Fitting a minibinder to a tetrapyrrole methylase domain

How does a small protein grip a surface that is greasy in one place and charged in the next? This site, on a tetrapyrrole methylase domain-containing protein from an unclassified Pseudonocardia, combines an alanine-rich helix with acidic side chains and an exposed tryptophan. A binder has to cover the nonpolar parts while giving polar groups a partner or leaving them in water. All the structures and binding outcomes here are computed from models, and none is measured.

The target sequence is: MTQPVLQTTNTLVGVGVGPGDPELVTAEVADLLATAEVVFVPVTAQAETGRAERTVLYYAEAWRVDPVVVAPPGCGRAPDAAAVQVAAWFAAHPGSTAVFATSGDPSVHPVFGRLAASVRVLLGALDLRFVPGNRAVRGEAS

The starting binder, a 76-residue design with two helices, is: NPKKKKKIISKFFNEVKKNMAKLFKRKKKRLEKEAGNPPYSEEYKKKLELLEEKMANYMAVLEILKQRMEHVLKHQ

Predicted complex (target, then binder):
């Protein structure tokens, strides 16, 4: 592994995939899910398929979808097991882009924000991008 | 206390390995379901080989990340 001062940069893209109908994700999100080398989805310790994973599987082959076990909120400053898993992926694929699927707006998602910060600490650097899902669904009923 | 911190880090990494083993098993089970019964296709064999290589790489990298976590705690 090399320091981030080299020409390779790891990129983590938080994408919004819900809540809501899987068919309502944006074209940009759908394309990212369909083409990304890996799509991380948060799961509980039971590792059961959750809502975000169900939406992701509508667009991505199951082989490319990696569940990551997220700790409950309030775990202090220790790295989350999910952050270690994501960092390990980047260590094995330097200079690559990974997608992390969130239900809701990734730019304000506390689990993704904490995960991204932990991954950046473990790797030394990380480019972070945010691609929202379809934000119009909930506001149109009024 | 450095001895206490080292034990905490070791316990944390053992739990990470356990969680990753569960997720690896889940992906293997999905591949087997898709493949049906023997004899297995070349596509299945390639995907299984890649999955096993991915798991081996994660395990090899976990020691590097353990060292990084130890350095981060000292640096901060």
């Amino acid at each position: 592994m090399t320091q981030p001062v080299l020409q390779t940069t790891n990129t983590l893209v938080g994408v919004g995939v819900g809540p809501g109908d899987p068919e309502l994700v944006t074209a940009e999100v759908a394309d990212l899910l369909a083409t990304a080398e890996v799509v991380f989805v948060p799961v509980t310790a039971q590792a059961e398929t959750g809502r975000a994973e169900r939406t992701v599987l509508y667009y991505a082959e199951a082989w490319r979808v990696d569940p990551v076990v997220v700790a409950p909120p309030g775990c202090g400053r220790a790295p989350d097991a999910a952050a270690v898993q994501v960092a390990a992926w980047f260590a094995a694929h330097p200079g690559s882009t990974a997608v992390f699927a969130t239900s809701g707006d990734p730019s304000v998602h506390p689990v993704f924000g904490r995960l991204a910060a932990s991954v950046r600490v473990l790797l030394g650097a990380l480019d972070l991008r945010f691609v929202p899902g379809n934000r119009a669904v909930r506001g149109e009923a009024s | 206390n450095p001895k206490k911190k080292k034990k905490i880090i070791s316990k944390f990494f053992n739990e990470v390995k356990k969680n990753m083993a569960k997720l690896f098993k889940r992906k293997k089970k999905r591949l087997e379901k898709e493949a049906g019964n023997p004899p297995y296709s070349e596509e299945y064999k390639k995907k299984l080989e890649l999955l096993e290589e991915k798991m081996a790489n994660y395990m090899a990298v976990l020691e590097i990340l353990k060292q990084r976590m130890e350095h981060v705690l000292k640096h901060q």

Mutations always refer to the binder. Each variant is made from, and compared with, the working design, meaning the best one so far.

We begin with L50I and V61A. Binder L50 rests on the target's W63, and binder V61 on its A88 and A91. True or false: the pair changes binding very little? False; predicted binding improves, and both mutations enter the working design. I50 only grazes W63, while A61 stays against A88. A smaller residue may let the helices sit closer, though neither mutation can be credited alone.

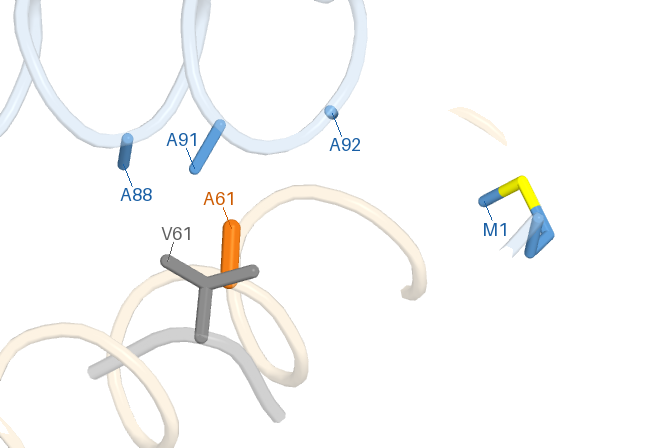
V61A near target A88, A91 and A92, with the old side chain gray, the new one orange and target residues blue. Each close-up shows one of several predicted models, with close polar atoms joined by dashes; the text goes by what most predictions agree on, which may be fewer bonds.

Binder L62 also lies against the target's A88. Does the L62W variant hold on more tightly? Seemingly not; its predicted grip loosens, so leucine stays. The model cannot place this variant reliably, leaving no contacts to interpret. Tryptophan may simply be too bulky here.

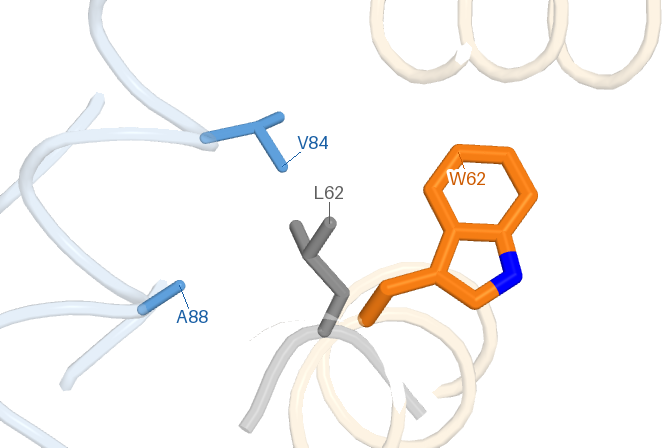
L62W beside target V84 and A88.

Next come F12L and M20A. Binder F12 covers the target's P79, D80, A81 and V84, and binder M20 meets its Q85. What is your verdict: tighter, looser or the same? Much tighter, in the prediction, and both are carried forward. L12 keeps P79, A81 and V84, while A20 has no lasting contact. Elsewhere, binder Y58 gains a hydrogen bond to the backbone of target Q85, and binder A61 reaches target A91 and A92, although some polar links go, including binder K54's salt bridge to target D66. Trimming bulk may let the whole binder settle differently.

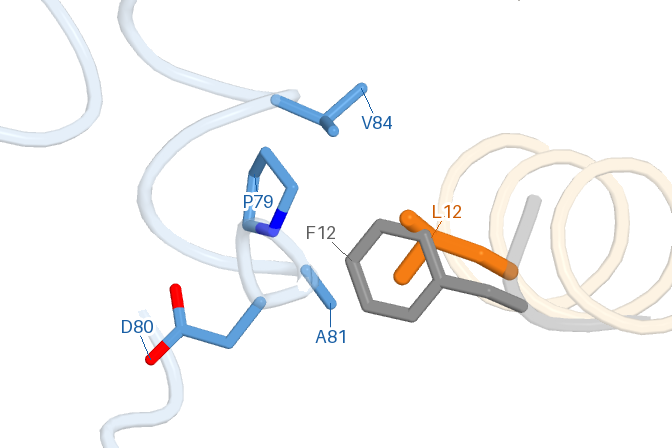
F12L among target P79, D80, A81 and V84.

Consider V16L with R68F. Binder V16 touches the target's A81, V84 and Q85, and binder R68 hydrogen-bonds to the backbone of its L122. Is it true that binding hardly changes? No; predicted binding deteriorates sharply, and the pair is dropped. L16 loses Q85, F68 finds no regular partner, and binder L12 slips off target V84. Crowding at 16, the lost hydrogen bond, or both could be responsible.

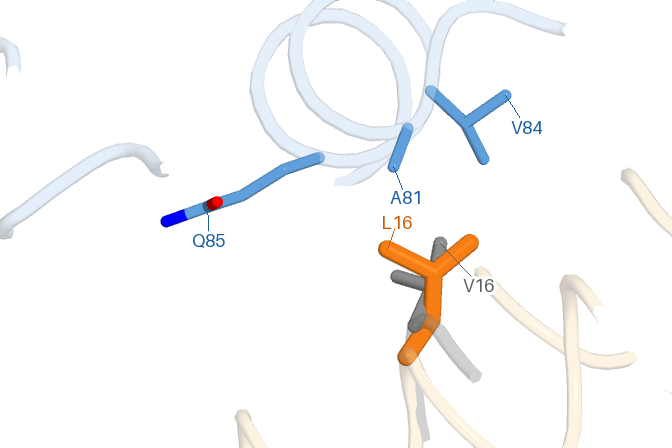
V16L beside target A81, V84 and Q85.

Now take K27R and Y58N. Binder K27 bonds to the backbone of target W63 and pairs with target D66. Binder Y58, besides its hydrogen bond, lies across the target's Q85, A88 and W89. Does this variant grip more firmly? Apparently not; the modelled grip weakens, and neither mutation is kept. R27 preserves the lysine's links and adds target P67, but N58 merely brushes A88. Losing the ring is the likelier cost, though the pairing leaves that open.

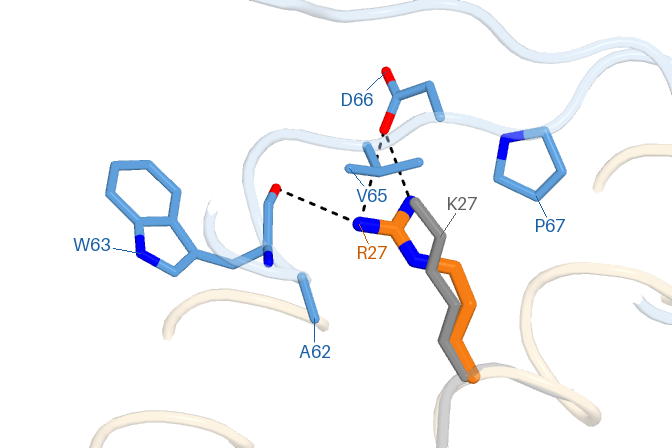
K27R near target W63, D66 and P67, with the old binder laid onto the new pose.

L12F restores the original phenylalanine where binder L12 touches the target's P79, A81 and V84. Tighter, looser or the same? Far looser, by prediction, so leucine remains. The ring meets target A78 instead of those residues, which suggests that it fits this arrangement poorly. Because this mutation stands alone, it also supports a real contribution from F12L to the earlier gain.

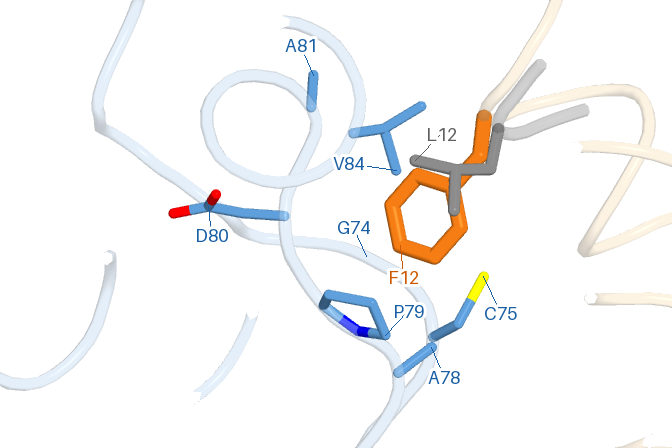
L12F near target A78, P79, A81 and V84.

A61S adds a hydroxyl where binder A61 faces the target's A88, A91 and A92. True or false: this makes little difference? False; computed binding deteriorates, and alanine is retained. S61 keeps those neighbors and even hydrogen-bonds to the backbone of A92. That bond probably fails to repay the cost of taking a hydroxyl out of water and placing it among methyl groups.

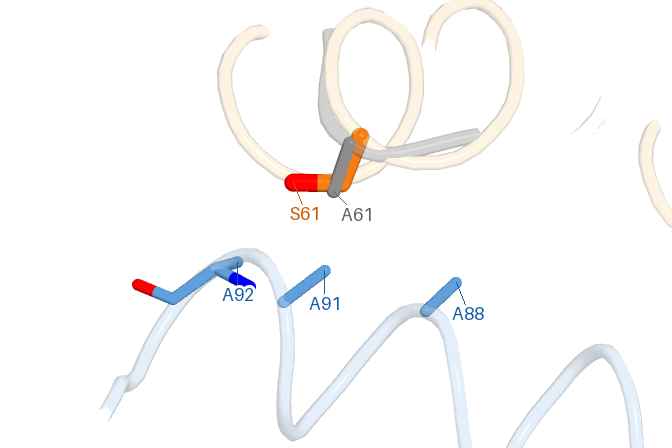
A61S facing target A88, A91 and A92.

Binder K54 now only skims the target's H93. Does K54S hold the target more tightly? Seemingly yes; predicted binding improves, and serine joins the working design. S54 hydrogen-bonds to H93, while binder R30 gains a salt bridge to target E53 and a bond to the backbone of target A62. A short polar side chain appears to suit the histidine better than a long, flexible, charged one.

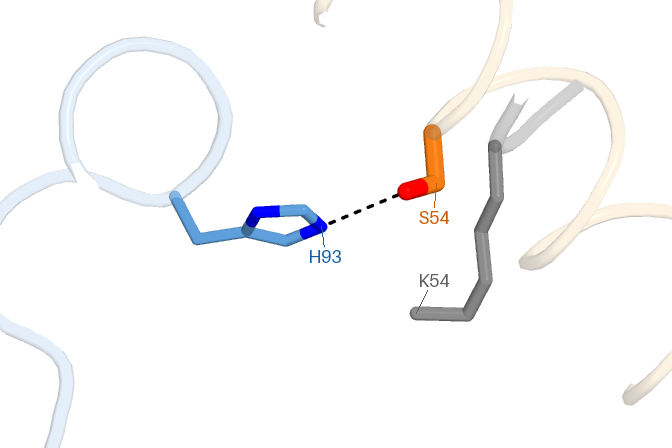
K54S beside target H93.

Y58F removes the hydroxyl from binder Y58, which bonds to the backbone of target Q85 while its ring contacts target Q85, A88 and W89. How would you call it: tighter, looser or the same? About the same in the model, so tyrosine stays. F58 loses the hydrogen bond but keeps the ring contacts, suggesting that the ring does most of the work.

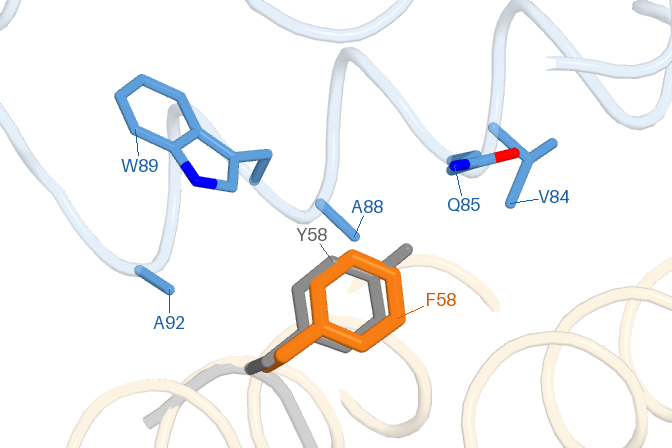
Y58F against target Q85, A88 and W89.

The next variant combines K27I and L31E. Binder K27 links to the target's D66 and the backbone of its W63, and binder L31 leans on that same tryptophan. Is it true that binding barely moves? No; predicted binding falls steeply, and both are discarded. No dependable pose emerges, so any explanation rests on chemistry: isoleucine cannot form a salt bridge, and glutamate brings negative charge to an already acidic region.

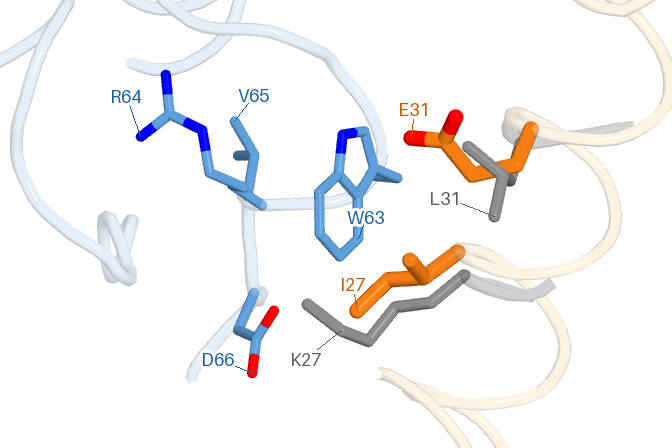
K27I and L31E near target W63 and D66, with the variant laid onto the earlier design's pose.

Nearby, binder L23 sits against the target's D66, and binder L31 against its W63. Does L23A with L31I give a stronger hold? It seems not; the predicted hold is far weaker, and both leucines stay. A23 falls out of contact, I31 scarcely reaches W63, and binder R30 loses its salt bridge to target E53. The leucines may support the surrounding polar links, but their separate shares are unknown.

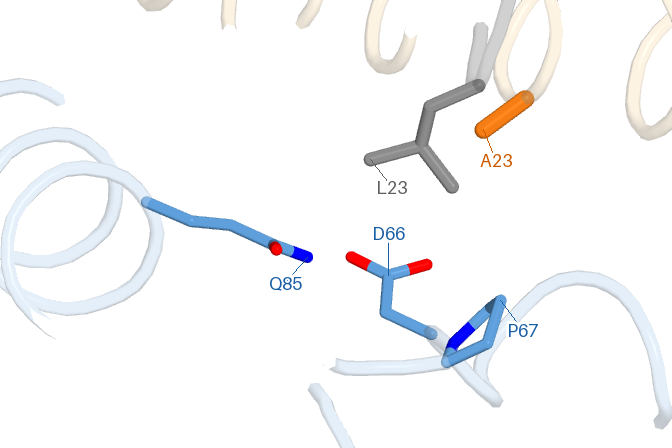
L23A near target D66, P67 and Q85.

F13V and S54Q alter both helices. Binder F13 touches the target's V84, and binder S54 bonds to its H93. Tighter, looser or unchanged? Looser, the model predicts, and the pair is set aside. V13 no longer reaches V84, and Q54 trades the histidine bond for a glancing contact with target W63. One side chain may be too short and the other too long, and either could explain the decline.

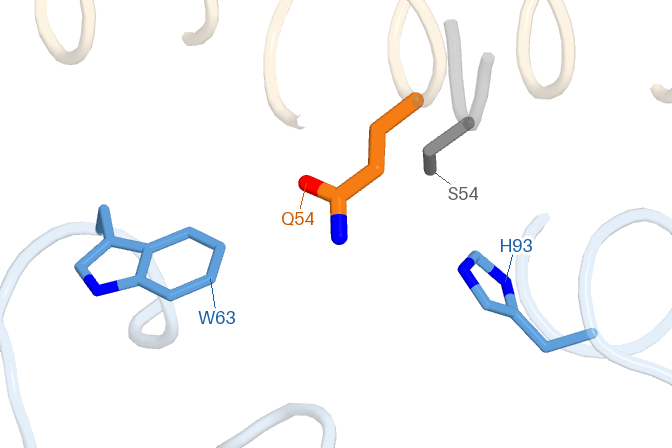
S54Q near target W63 and H93.

Try N57A with I64G. Binder N57 contacts the target's A92, while binder I64 has no consistent partner on the target. True or false: binding changes very little? True, as predicted binding is similar, and the working design stands. A57 still meets A92 and G64 stays out of contact, so the asparagine's amide appears dispensable.

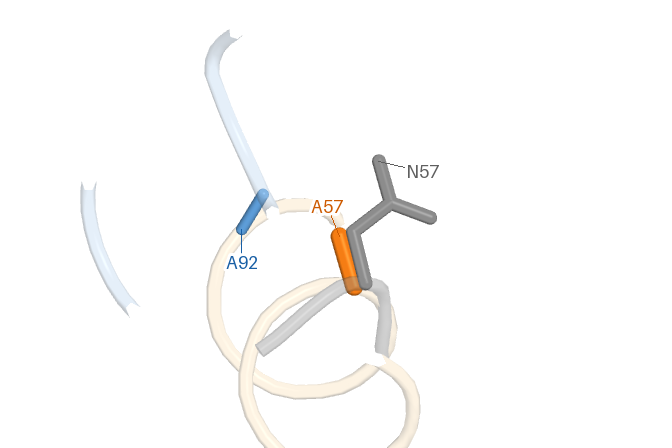
N57A beside target A92.

L12Y puts tyrosine where binder L12 now lies against the target's D80 and A81. Does it hold on more tightly? Seemingly not; the computed grip loosens, and leucine is kept. Y12 touches target P79 instead. Like phenylalanine, it gives up the leucine's contact with A81, so an aromatic ring probably has the wrong size or shape for this spot.

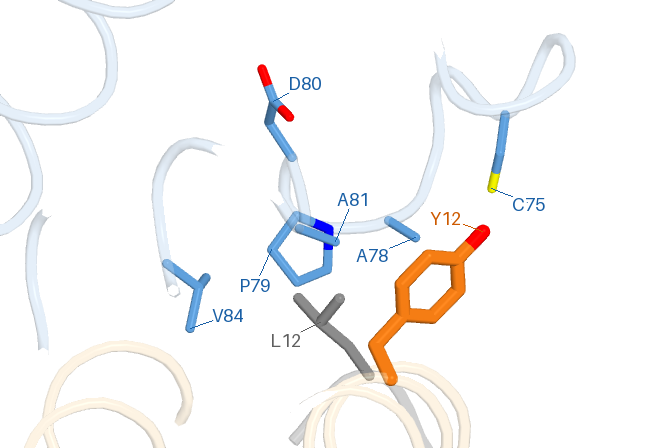
L12Y near target P79, D80 and A81.

K33A shortens binder K33, which makes no persistent contact with the target. What is the verdict: tighter, looser or the same? The same, near enough, in the prediction, and it is not adopted. A33 also stays clear of the target, so this positive charge seems to contribute little.

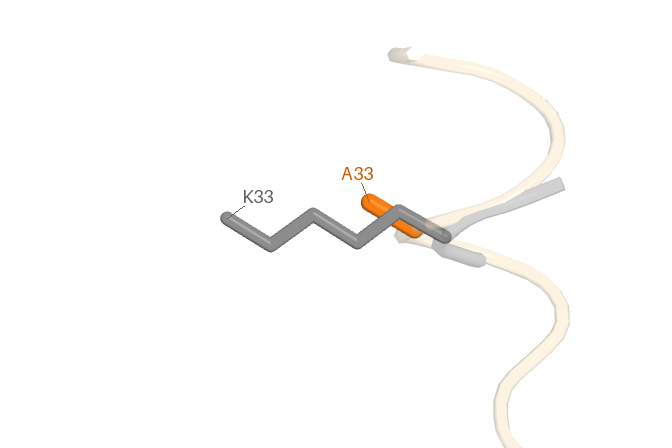
K33A, with no target residue close enough to be drawn.

Now A21E accompanies Y58F. Binder A21 has no regular target contact, and binder Y58 meets the target's Q85, A88 and W89. Is it true that the pair has little effect? Yes; modelled binding is about level, and the working design is unchanged. E21 finds no partner and F58 keeps the ring contacts. Binder R30 loses its bonds to target E53 and A62 without an evident penalty, a caution against reading too much into any one contact.

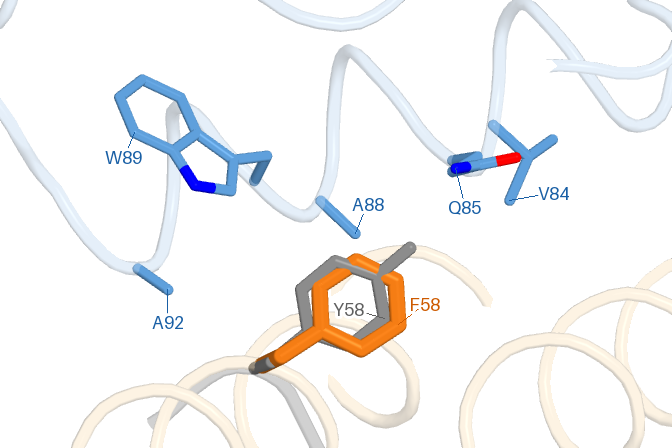
Y58F, from the variant with A21E, against target Q85, A88 and W89.

Y58F can also be paired with M59I. Binder Y58 lies on that same target patch, while its neighbor M59 does not engage the target. Is the hold any tighter? Apparently not; the predicted grip stays similar, and neither is taken up. F58 covers the patch and I59 remains uninvolved, as one might expect of a swap away from the contact surface.

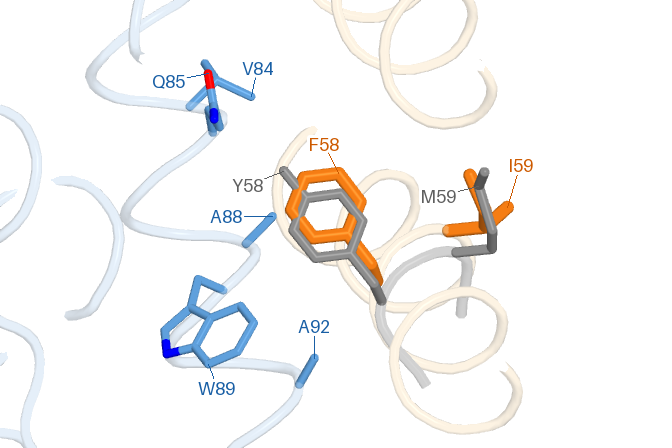
Y58F and M59I, with target Q85, A88 and W89.

Take Y58F with K74L. Binder Y58 again starts on the target's Q85, A88 and W89, and binder K74, near the chain's end, has no lasting partner. Tighter, looser or the same? Much the same by prediction, so the working design holds. L74 makes no contact either, and F58 once more seems an adequate substitute for tyrosine.

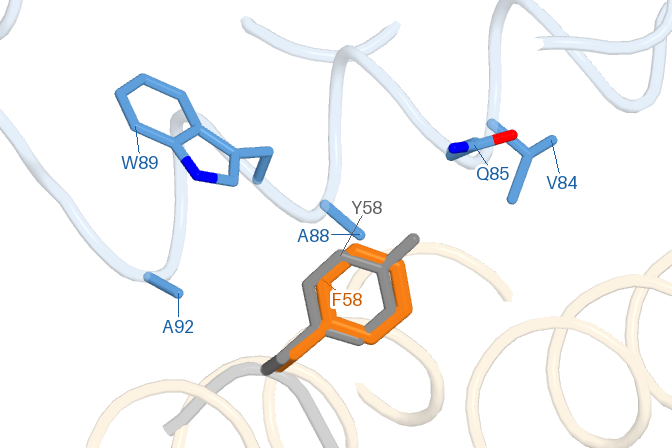
Y58F, from the variant with K74L, against target Q85, A88 and W89.

The best design overall carries F12L, M20A, L50I, K54S and V61A. It is predicted to bind far better than the start, and its interface is modelled with confidence.

Its sequence is: NPKKKKKIISKLFNEVKKNAAKLFKRKKKRLEKEAGNPPYSEEYKKKLEILEESMANYMAALEILKQRMEHVLKHQ

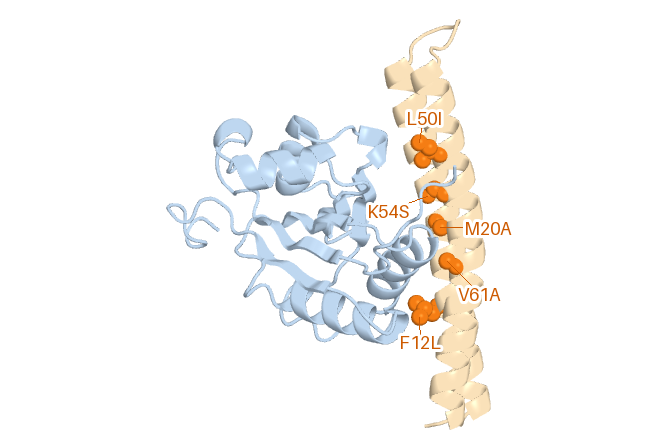
The whole final complex, with the target pale blue, the binder pale orange and side chains that differ from the start as orange spheres.

What does this target want from a binder? Along the target helix from D80 to A92, the predictions favor nonpolar side chains of carefully matched size. On the binder, that means leucine rather than an aromatic at 12, alanine rather than serine at 61, and leucine rather than tryptophan at 62. Position 58 accepts tyrosine or phenylalanine, whose ring covers target Q85, A88 and W89. Binder F13, V16 and L65 complete this surface, though the first two are changed only in pairs and the last is untested.

Around the target's W63 and its acidic E53 and D66, the predictions favor keeping positive binder residues at 26, 27 and 30, with leucines at 23 and 31. Here the evidence comes from modelled contacts and paired mutations, as it does for binder R68 at the backbone of target L122. Opposite target H93, they favor a short hydrogen-bonding serine at binder position 54, while the changes tried at 21, 33, 57, 59, 64 and 74 appear to matter little. They argue against adding bulk along the alanine-rich helix, placing a hydroxyl among its methyl groups, or stripping away the side chains that meet the tryptophan and the acids beside it.